# Varying an antibody Fv against a GntR family transcriptional regulator

Target sequence: MQLYIDNRSGAPIYDQIYSQIKDAILSGQVAEGAALPSIRALAKDLRISVITTKRAYDELENEGFIYTLPGKGCFVAERSTELLREENLRKIESHMQEIRRLANACRLTEQELDDMWRLQKEEAE

Starting antibody Fv: VH: EVQLVQSGAEVKKPGSSVKVSCKASGYTFTSYTLHWVRQAPGQGLEWIGEINPKTGYTNYNQKFKDRATLTVDKSTSTAYMELSSLRSEDTAVYYCARLIADTSDPNGLDIWGQGTLVTVSS VL: DIQMTQSPSSVSASVGDRVTITCKASQGILNDLAWYQQKPGKSPKLLIYAGSGLASGVPSRFSDSGSGTDFTLTISSLQPEDFATYFCQQRYDEPLTFGGGTKVEIK

The predicted pose of the binder on its target:
């Protein structure tokens, strides 16, 4: 798992760390039960404060993506499969809203939109 | 107006405990980490710990870990610091302070309470 | 713990003087440092925090510089309201530690 900090993005550094780790968990790049880098090791590697790194890990743990075993470190939570489903459903809904917005801008009929979806299914192997 | 208002001065005997309150107003209480800092008479500042009011997560200066307890009551927007097994060396002004929540990172304590003098004497 | 050493411990200065206060960390802290002003009997007031410049309402005569271990606070033209004690604080690693303070006094 490689993390990158973009100082010019305008996004808070802790949020950049949080989002990248969350996406790695949700994509399966980091497996359930896998150990994350220690807060201090990650802070050193990214050349950011220990406090900033701790905030990102705290937010991940609060949302159930990771858990901490005192003295042993932080690990990907066993419930990440349920969190993956919930997150993907939210993304599907967001994409559907954007599709609806674009379809309205193009004045597509419901039938035309259904036809586009049907074609996507047929192209799947 | 953004404020942190602390409870009044206390006089305590050695071996007892003190609980200082810090009531927040004028901002979203759960959006900012609160810190506790003390200042002994004529001395510099010493960090006691911090609490995230949203999650209840605490982080203590190891010097105080066995004696200090930080809590919050979200319903009243009030933070508490309890310090037990008091000694004369604990005589100080105790401050609560809010960590700035800008987009760059937690970088400073932008709002401070007025301070609570705790005097420990026999 | 990261030790923060301020110098000088006090300085006598006149209105209009340029005052420079130094803060040195016992190890690298990137630029994760904040400066506070404290007047007698009052709570500290945030002046400058790393990477973001002056706190709200702080006059432009205050500036900072440095990174790594060596940091300075500069008051370009001292005003009557600037006579106070100044503290640095590192915010890189726990425990969060403060410098011992620099008292700026009327000469």
């Amino acid at each position: 798992m490689q993390l990158y900090i973009d100082n010019r993005s305008g996004a808070p550094i802790y949020d950049q760390i949080y989002s990248q780790i969350k996406d790695a968990i949700l994509s399966g790049q980091v497996a359930e039960g896998a150990a994350l880098p220690s807060i201090r090791a990650l802070a050193k590697d990214l050349r950011i404060s220990v406090i900033t790194t701790k905030r990102a890990y705290d937010e991940l743990e609060n949302e159930g993506f990771i858990y901490t075993l005192p003295g042993k470190g932080c690990f990907v939570a066993e419930r990440s499969t349920e969190l993956l489903r919930e997150e993907n459903l939210r993304k599907i809904e967001s994409h559907m809203q954007e599709i609806r917005r674009l379809a309205n801008a193009c004045r597509l009929t419901e039938q035309e939109l259904d036809d586009m979806w049907r074609l996507q299914k047929e192209e799947a192997e | 107006e953004v404020q942190l208002v602390q409870s009044g001065a206390e006089v305590k005997k050695p071996g007892s405990s003190v609980k200082v309150s810090c009531k927040a107003s004028g901002y979203t209480f759960t959006s900012y980490t609160l810190h506790w800092v003390r200042q002994a008479p004529g001395q510099g500042l010493e960090w006691i710990g911090e609490i995230n009011p949203k999650t209840g997560y605490t982080n203590y200066n190891q010097k105080f870990k066995d004696r200090a307890t930080l809590t919050v009551d979200k319903s009243t927007s009030t933070a508490y610091m309890e310090l037990s097994s008091l000694r004369s060396e604990d005589t100080a002004v105790y401050y609560c302070a809010r960590l700035i929540a800008d987009t760059s990172d937690p970088n400073g304590l932008d709002i401070w309470g007025q301070g609570t003098l705790v005097t420990v004497s026999s | 713990d990261i030790q923060m050493t301020q110098s000088p411990s006090s300085v006598s200065a006149s209105v209009g003087d340029r005052v420079t206060i130094t803060c040195k960390a016992s190890q690298g802290i990137l630029n994760d440092l904040a400066w506070y002003q404290q007047k007698p009997g009052k709570s500290p007031k945030l002046l400058i925090y790393a990477g973001s410049g002056l706190a709200s309402g702080v006059p432009s005569r205050f500036s900072d510089s440095g990174s790594g271990t060596d940091f300075t606070l500069t008051i370009s033209s001292l005003q009557p309201e600037d006579f106070a004690t100044y503290f640095c604080q590192q915010r890189y690693d726990e425990p969060l530690t403060f410098g011992g303070g620099t008292k700026v006094e009327i000469k």

The target was a GntR family transcriptional regulator, or possibly one domain of it. Antibody residues are marked VH or VL and numbered sequentially along each chain. All structures and outcomes described here were computed, and none was checked by experiment.

The target site combined helices and loops. It ran from the loop residues R47, I48 and S49 into a helix bearing hydrophobic V50 and I51, followed by polar and charged T52, K54, R55, D58, E59 and N62. Target R40 and an N-terminal patch around P12 and I13 completed it.

In the starting design, CDR-L3 covered target V50 and I51, CDR-L1 met I48, CDR-H3 reached the N-terminal patch and T52, and CDR-H2 faced K54 and D58. Each design was compared with the best one so far, called the reference, which was initially the starting design.

## Design 1: VH T103→E

The mutation VH T103→E was predicted to be deleterious. This CDR-H3 threonine had rested against target P12, and with glutamate the complex could not be modelled reliably. Proline offers a small nonpolar surface, which probably suited a compact side chain better than a long, charged one. Threonine was kept.

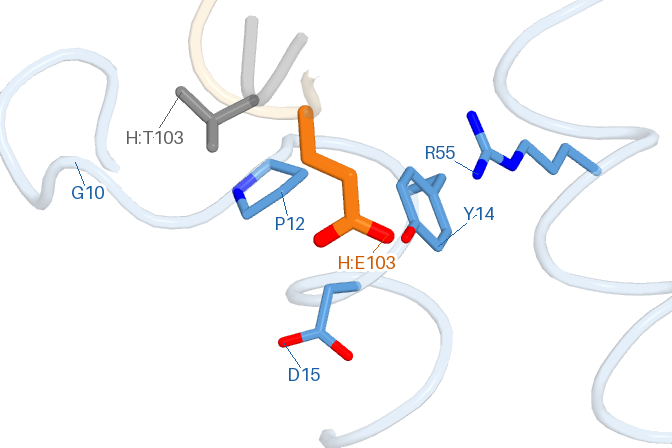
VH T103→E is laid onto the reference pose, with the old side chain gray, the new one orange, and target G10, P12, Y14, D15 and R55 blue. Only one of the repeated predictions is pictured each time, with dashes for its possible hydrogen bonds; the discussion ignores those that don't recur across predictions.

## Design 2: VL D93→L and E94→I

Together, VL D93→L and E94→I underperformed in silico. In CDR-L3, D93 had formed a salt bridge with target R40 and touched V50, while VL E94 had paired with target K54. Hydrophobic side chains cannot make either bridge, and no dependable binding geometry emerged. Lost charge pairing was a plausible cause, but the cost could not be assigned to either mutation alone. Both were dropped.

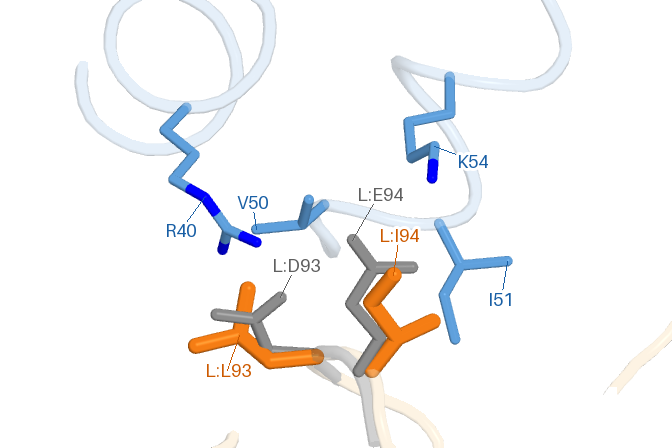
VL D93→L and E94→I are superimposed on the reference pose beside target R40, V50, I51 and K54.

## Design 3: VL L30→G

Predicted binding was weaker with VL L30→G. The CDR-L1 leucine had lain against target I48, a pairing of two aliphatic side chains, whereas the variant's placement was uncertain. Glycine leaves no side chain to pack and makes a loop more flexible, and either effect could have contributed. The reference stood.

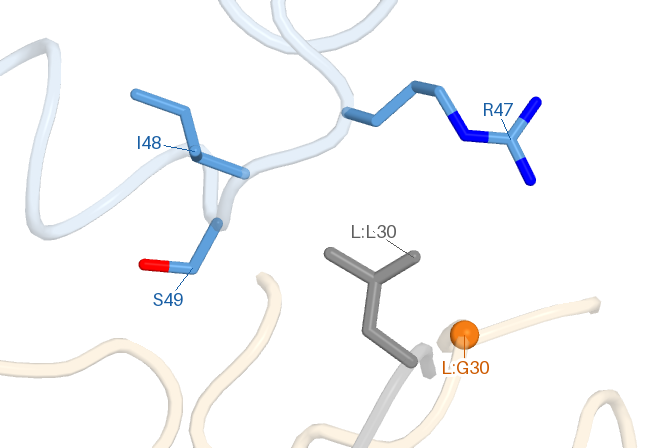
VL L30→G is shown with target R47, I48 and S49.

## Design 4: VH D105→M

The calculation disfavored VH D105→M. This CDR-H3 aspartate had contacted target I13 and hydrogen-bonded to T52. The methionine design gave no trustworthy arrangement to inspect. Although methionine might suit a neighboring isoleucine, it is a poor partner for a hydroxyl group, which suggested that the polar interaction mattered here. Aspartate stayed.

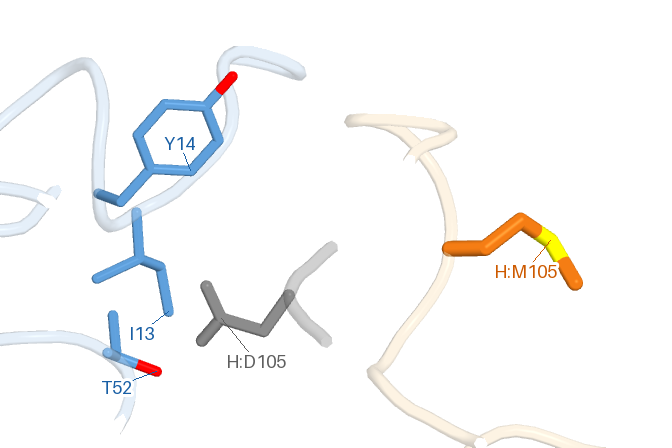
VH D105→M is overlaid on the reference pose near target I13, Y14 and T52.

## Design 5: VL L96→K

VL L96→K weakened predicted binding. The leucine, in CDR-L3, had packed against target I51, and with lysine the antibody could not be placed with confidence. Burying a charge against a hydrophobic side chain means giving up water without gaining a partner, a likely source of the penalty. The mutation was not kept.

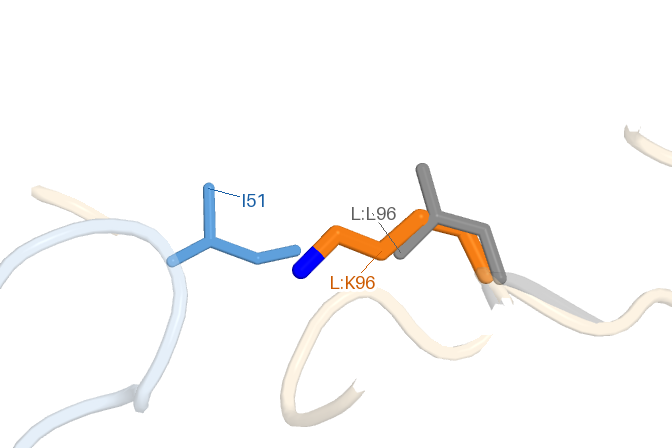
VL L96→K is laid onto the reference pose next to target I51.

## Design 6: VH Y57→S

VH Y57→S outperformed the reference in silico. The CDR-H2 tyrosine had leaned on target D58, whereas serine made no consistent contact in this design. The salt bridge from VL E94 to target K54 also disappeared. These losses did not explain the gain, although a smaller residue may have let the loop sit more comfortably beside the helix. This design became the reference.

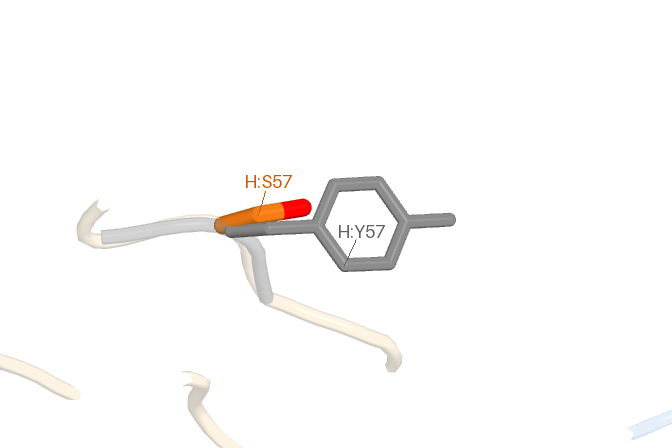
VH Y57→S is shown with the old antibody laid onto the new pose and no target residue near enough to draw.

## Design 7: VL L30→Y

With VL L30→Y, predicted binding was much weaker. Leucine's fit against target I48 gave way to an unresolved binding mode. Since glycine had also fared poorly, the position appeared to need a medium-sized aliphatic group, with tyrosine perhaps too bulky or too rigid. Leucine was retained.

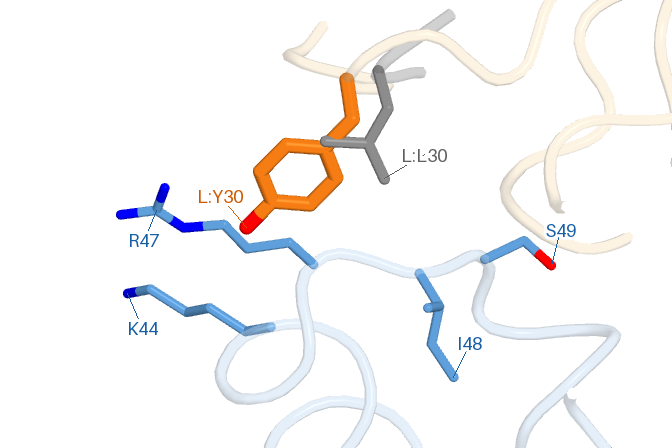
VL L30→Y appears alongside target K44, R47, I48 and S49.

## Design 8: VH D102→V

VH D102→V was predicted to be roughly neutral. The CDR-H3 aspartate had only grazed target P12, and valine found no lasting contact, consistent with a peripheral position. Hydrogen bonds that VH D105 made in the reference to target S49, including its backbone, were lost without an evident net cost. The reference was unchanged.

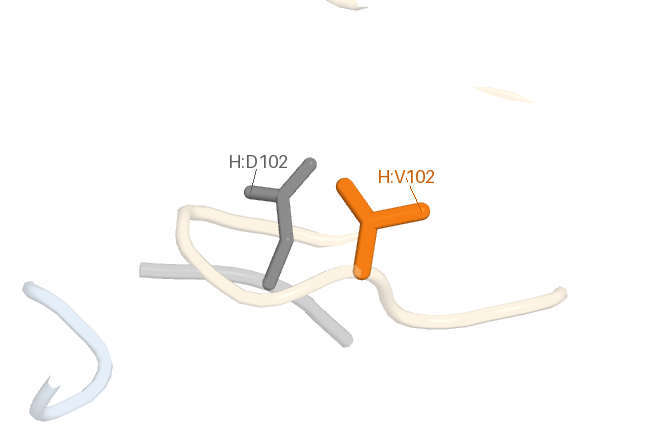
VH D102→V is shown with no target residue close enough to be drawn.

## Design 9: VL Y92→R

VL Y92→R was strongly disfavored by the calculation. This CDR-L3 tyrosine had packed against target S49 and V50, while its backbone hydrogen-bonded to those of V50 and I51. No reliable complex was obtained with arginine. Its backbone could in principle make the same bonds, so the trouble probably lay in the side chain, perhaps its positive charge near target K44 and R47. The mutation was discarded.

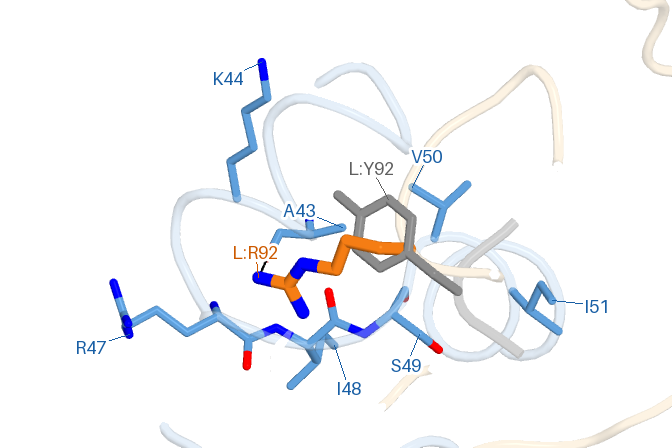
VL Y92→R is shown among target A43, K44, R47, I48, S49, V50 and I51.

## Design 10: VL E94→Y

Predicted binding became much stronger with VL E94→Y. In the reference, this glutamate touched target K54 but no longer formed a salt bridge. Tyrosine kept that contact and added target V50 and I51. Its broad ring plausibly covered both the hydrophobic pair and the aliphatic stem of the lysine.

Other contacts changed too. The VH S31 backbone gained a hydrogen bond to target R55, while target E59 gained a hydrogen bond from VH N52 and a salt bridge with VH K54. The hydrogen bond from VH N59 to target K54 was lost, as was the backbone bond between VL Y92 and target I51. Some of the benefit may therefore have been indirect. This design became the reference.

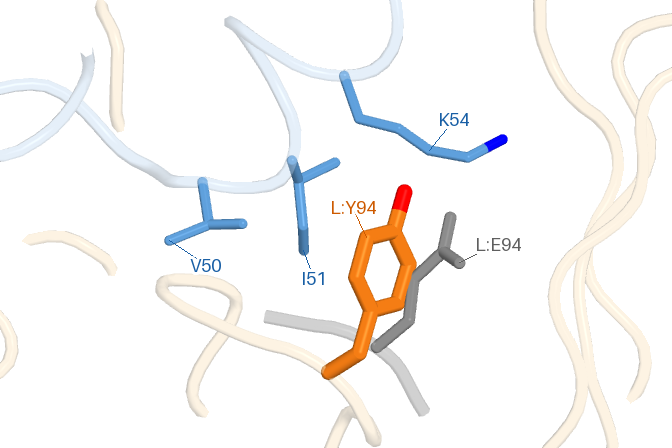
VL E94→Y is shown with target V50, I51 and K54.

## Design 11: VL D32→N

VL D32→N was predicted to be beneficial. The CDR-L1 aspartate had brushed target I48 and S49, and its uncharged counterpart brushed only S49, so local contacts explained little.

The antibody shifted, however. VH S104 now met target P12 and formed a backbone-to-backbone hydrogen bond with I13, and VH N59 regained its bond to target K54. The recently acquired bonds to target R55 and E59 were lost. The gain may have reflected this new seating, and the mutation was carried forward.

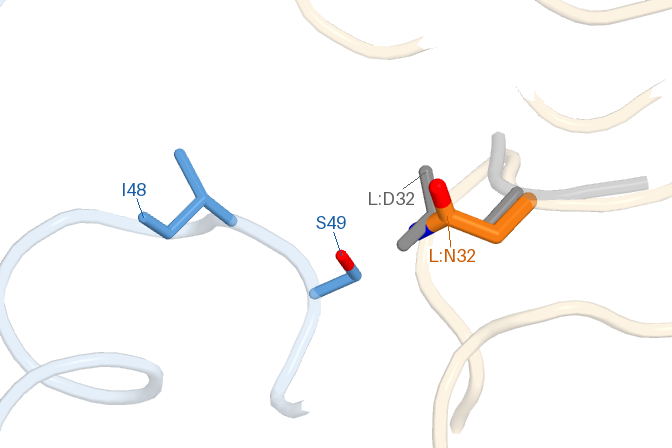
VL D32→N appears beside target I48 and S49.

## Design 12: VL Y94→N

VL Y94→N underperformed in silico by a wide margin. Tyrosine had contacted target I51 and K54, whereas asparagine reached only I51. VH S104 lost its hold on target P12 and I13, although VH D105 gained a hydrogen bond to the target S49 backbone. Asparagine and glutamate had now both fallen well short of tyrosine, supporting the inference that a large packing surface mattered here. Tyrosine stayed.

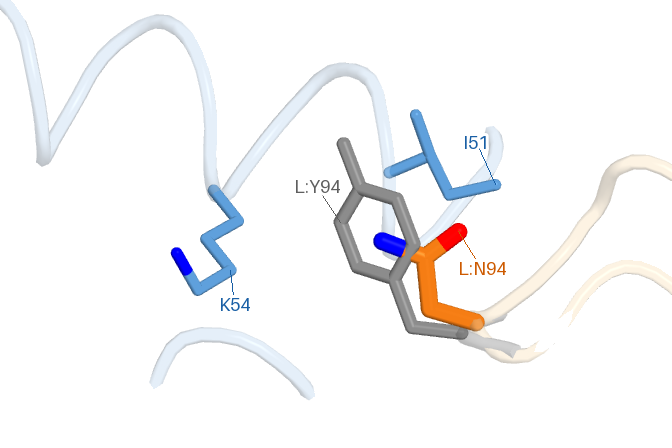
VL Y94→N is shown with target I51 and K54.

## Design 13: VL R91→L and Y92→D

The calculation favored the combination of VL R91→L and Y92→D. In CDR-L3, arginine had packed against target I51, whereas leucine only skimmed S49 and I51. Aspartate gave up tyrosine's packing and its backbone bond to target I51, but kept the one to V50.

The antibody shifted again, restoring the bonds from VH S31 to target R55 and from VH N52 and VH K54 to target E59. The VH S104 contacts and the VH N59 hydrogen bond were lost. Both mutations made the loop more negative, which may have suited the basic target residues nearby and would fit the poor result for VL Y92→R. Neither was tested alone, so neither could take the credit. Both entered the reference.

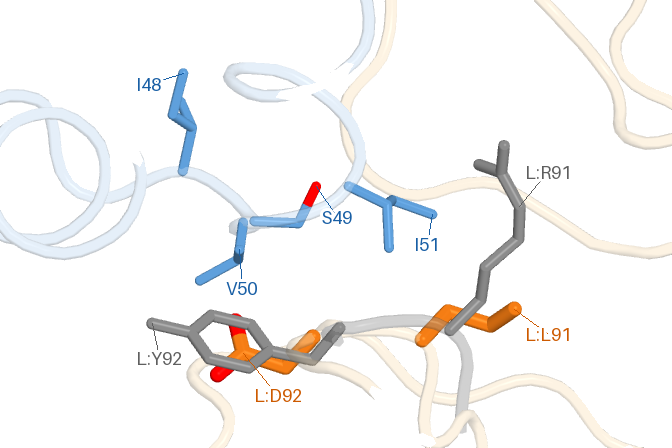
VL R91→L and Y92→D are shown with target I48, S49, V50 and I51.

## Design 14: VL L96→K

On this reference, VL L96→K was predicted to be strongly deleterious. Leucine had still rested against target I51, and lysine again left the complex without a credible geometry. A penalty in two backgrounds strengthened the inference that this hydrophobic contact tolerated a positive charge poorly. Leucine was kept.

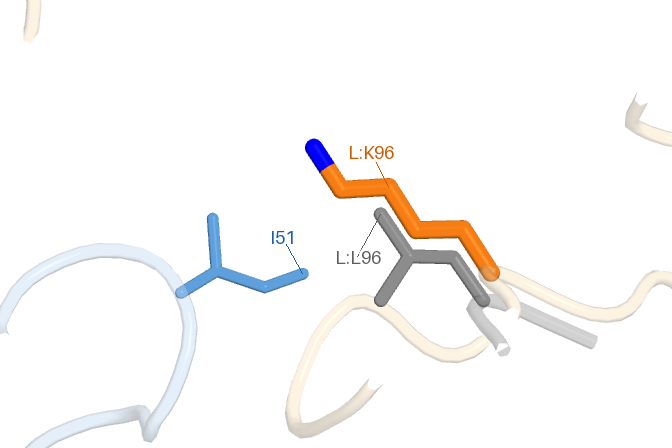
VL L96→K is shown beside target I51.

## The best design: VH Y57→S with VL D32→N, R91→L, Y92→D and E94→Y

Design 13 was the best of the series. Its predicted binding was much stronger than that of the starting design, and its interface was modelled with confidence.

Its sequence: VH: EVQLVQSGAEVKKPGSSVKVSCKASGYTFTSYTLHWVRQAPGQGLEWIGEINPKTGSTNYNQKFKDRATLTVDKSTSTAYMELSSLRSEDTAVYYCARLIADTSDPNGLDIWGQGTLVTVSS VL: DIQMTQSPSSVSASVGDRVTITCKASQGILNNLAWYQQKPGKSPKLLIYAGSGLASGVPSRFSDSGSGTDFTLTISSLQPEDFATYFCQQLDDYPLTFGGGTKVEIK

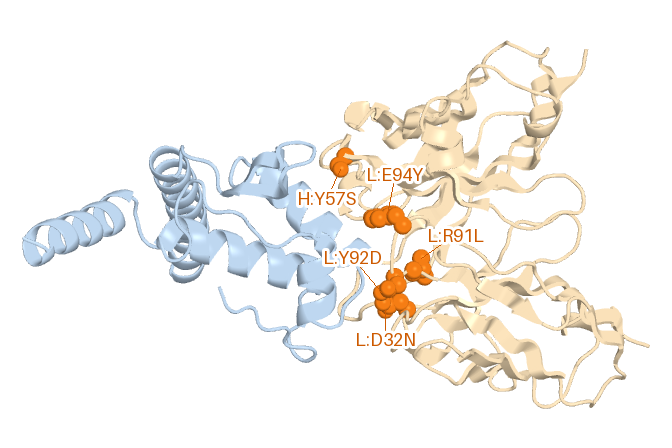
The whole final complex is shown with the target pale blue, the antibody pale orange, and side chains that differ from the start as orange spheres.

## What this target wants from a binder

The predictions favored nonpolar cover for target I48, V50 and I51: a medium-sized aliphatic residue at VL 30, a large aromatic at VL 94 and leucine at VL 96. Beside these, the best design kept a backbone hydrogen bond from VL 92 to target V50 and a salt bridge from VL D93 to target R40. Leucine and aspartate at VL 91 and 92 were favored as a pair, and asparagine was preferred to aspartate at VL 32.

On VH, the predictions favored compact polar residues: threonine at 103 by the target's N-terminal loop, aspartate at 105 bonding to target S49 and T52, and serine at 57, which in the best design hydrogen-bonded to target K54 and D58. Complementary charges completed that interface, with VH E50 against target K54 and VH K54 against target E59.

The calculations argued against lysine at VL 96, arginine at VL 92, glycine or tyrosine at VL 30, asparagine at VL 94, and replacing both acids at VL 93 and 94 with aliphatic residues. In CDR-H3, they disfavored glutamate at VH 103 and methionine at VH 105.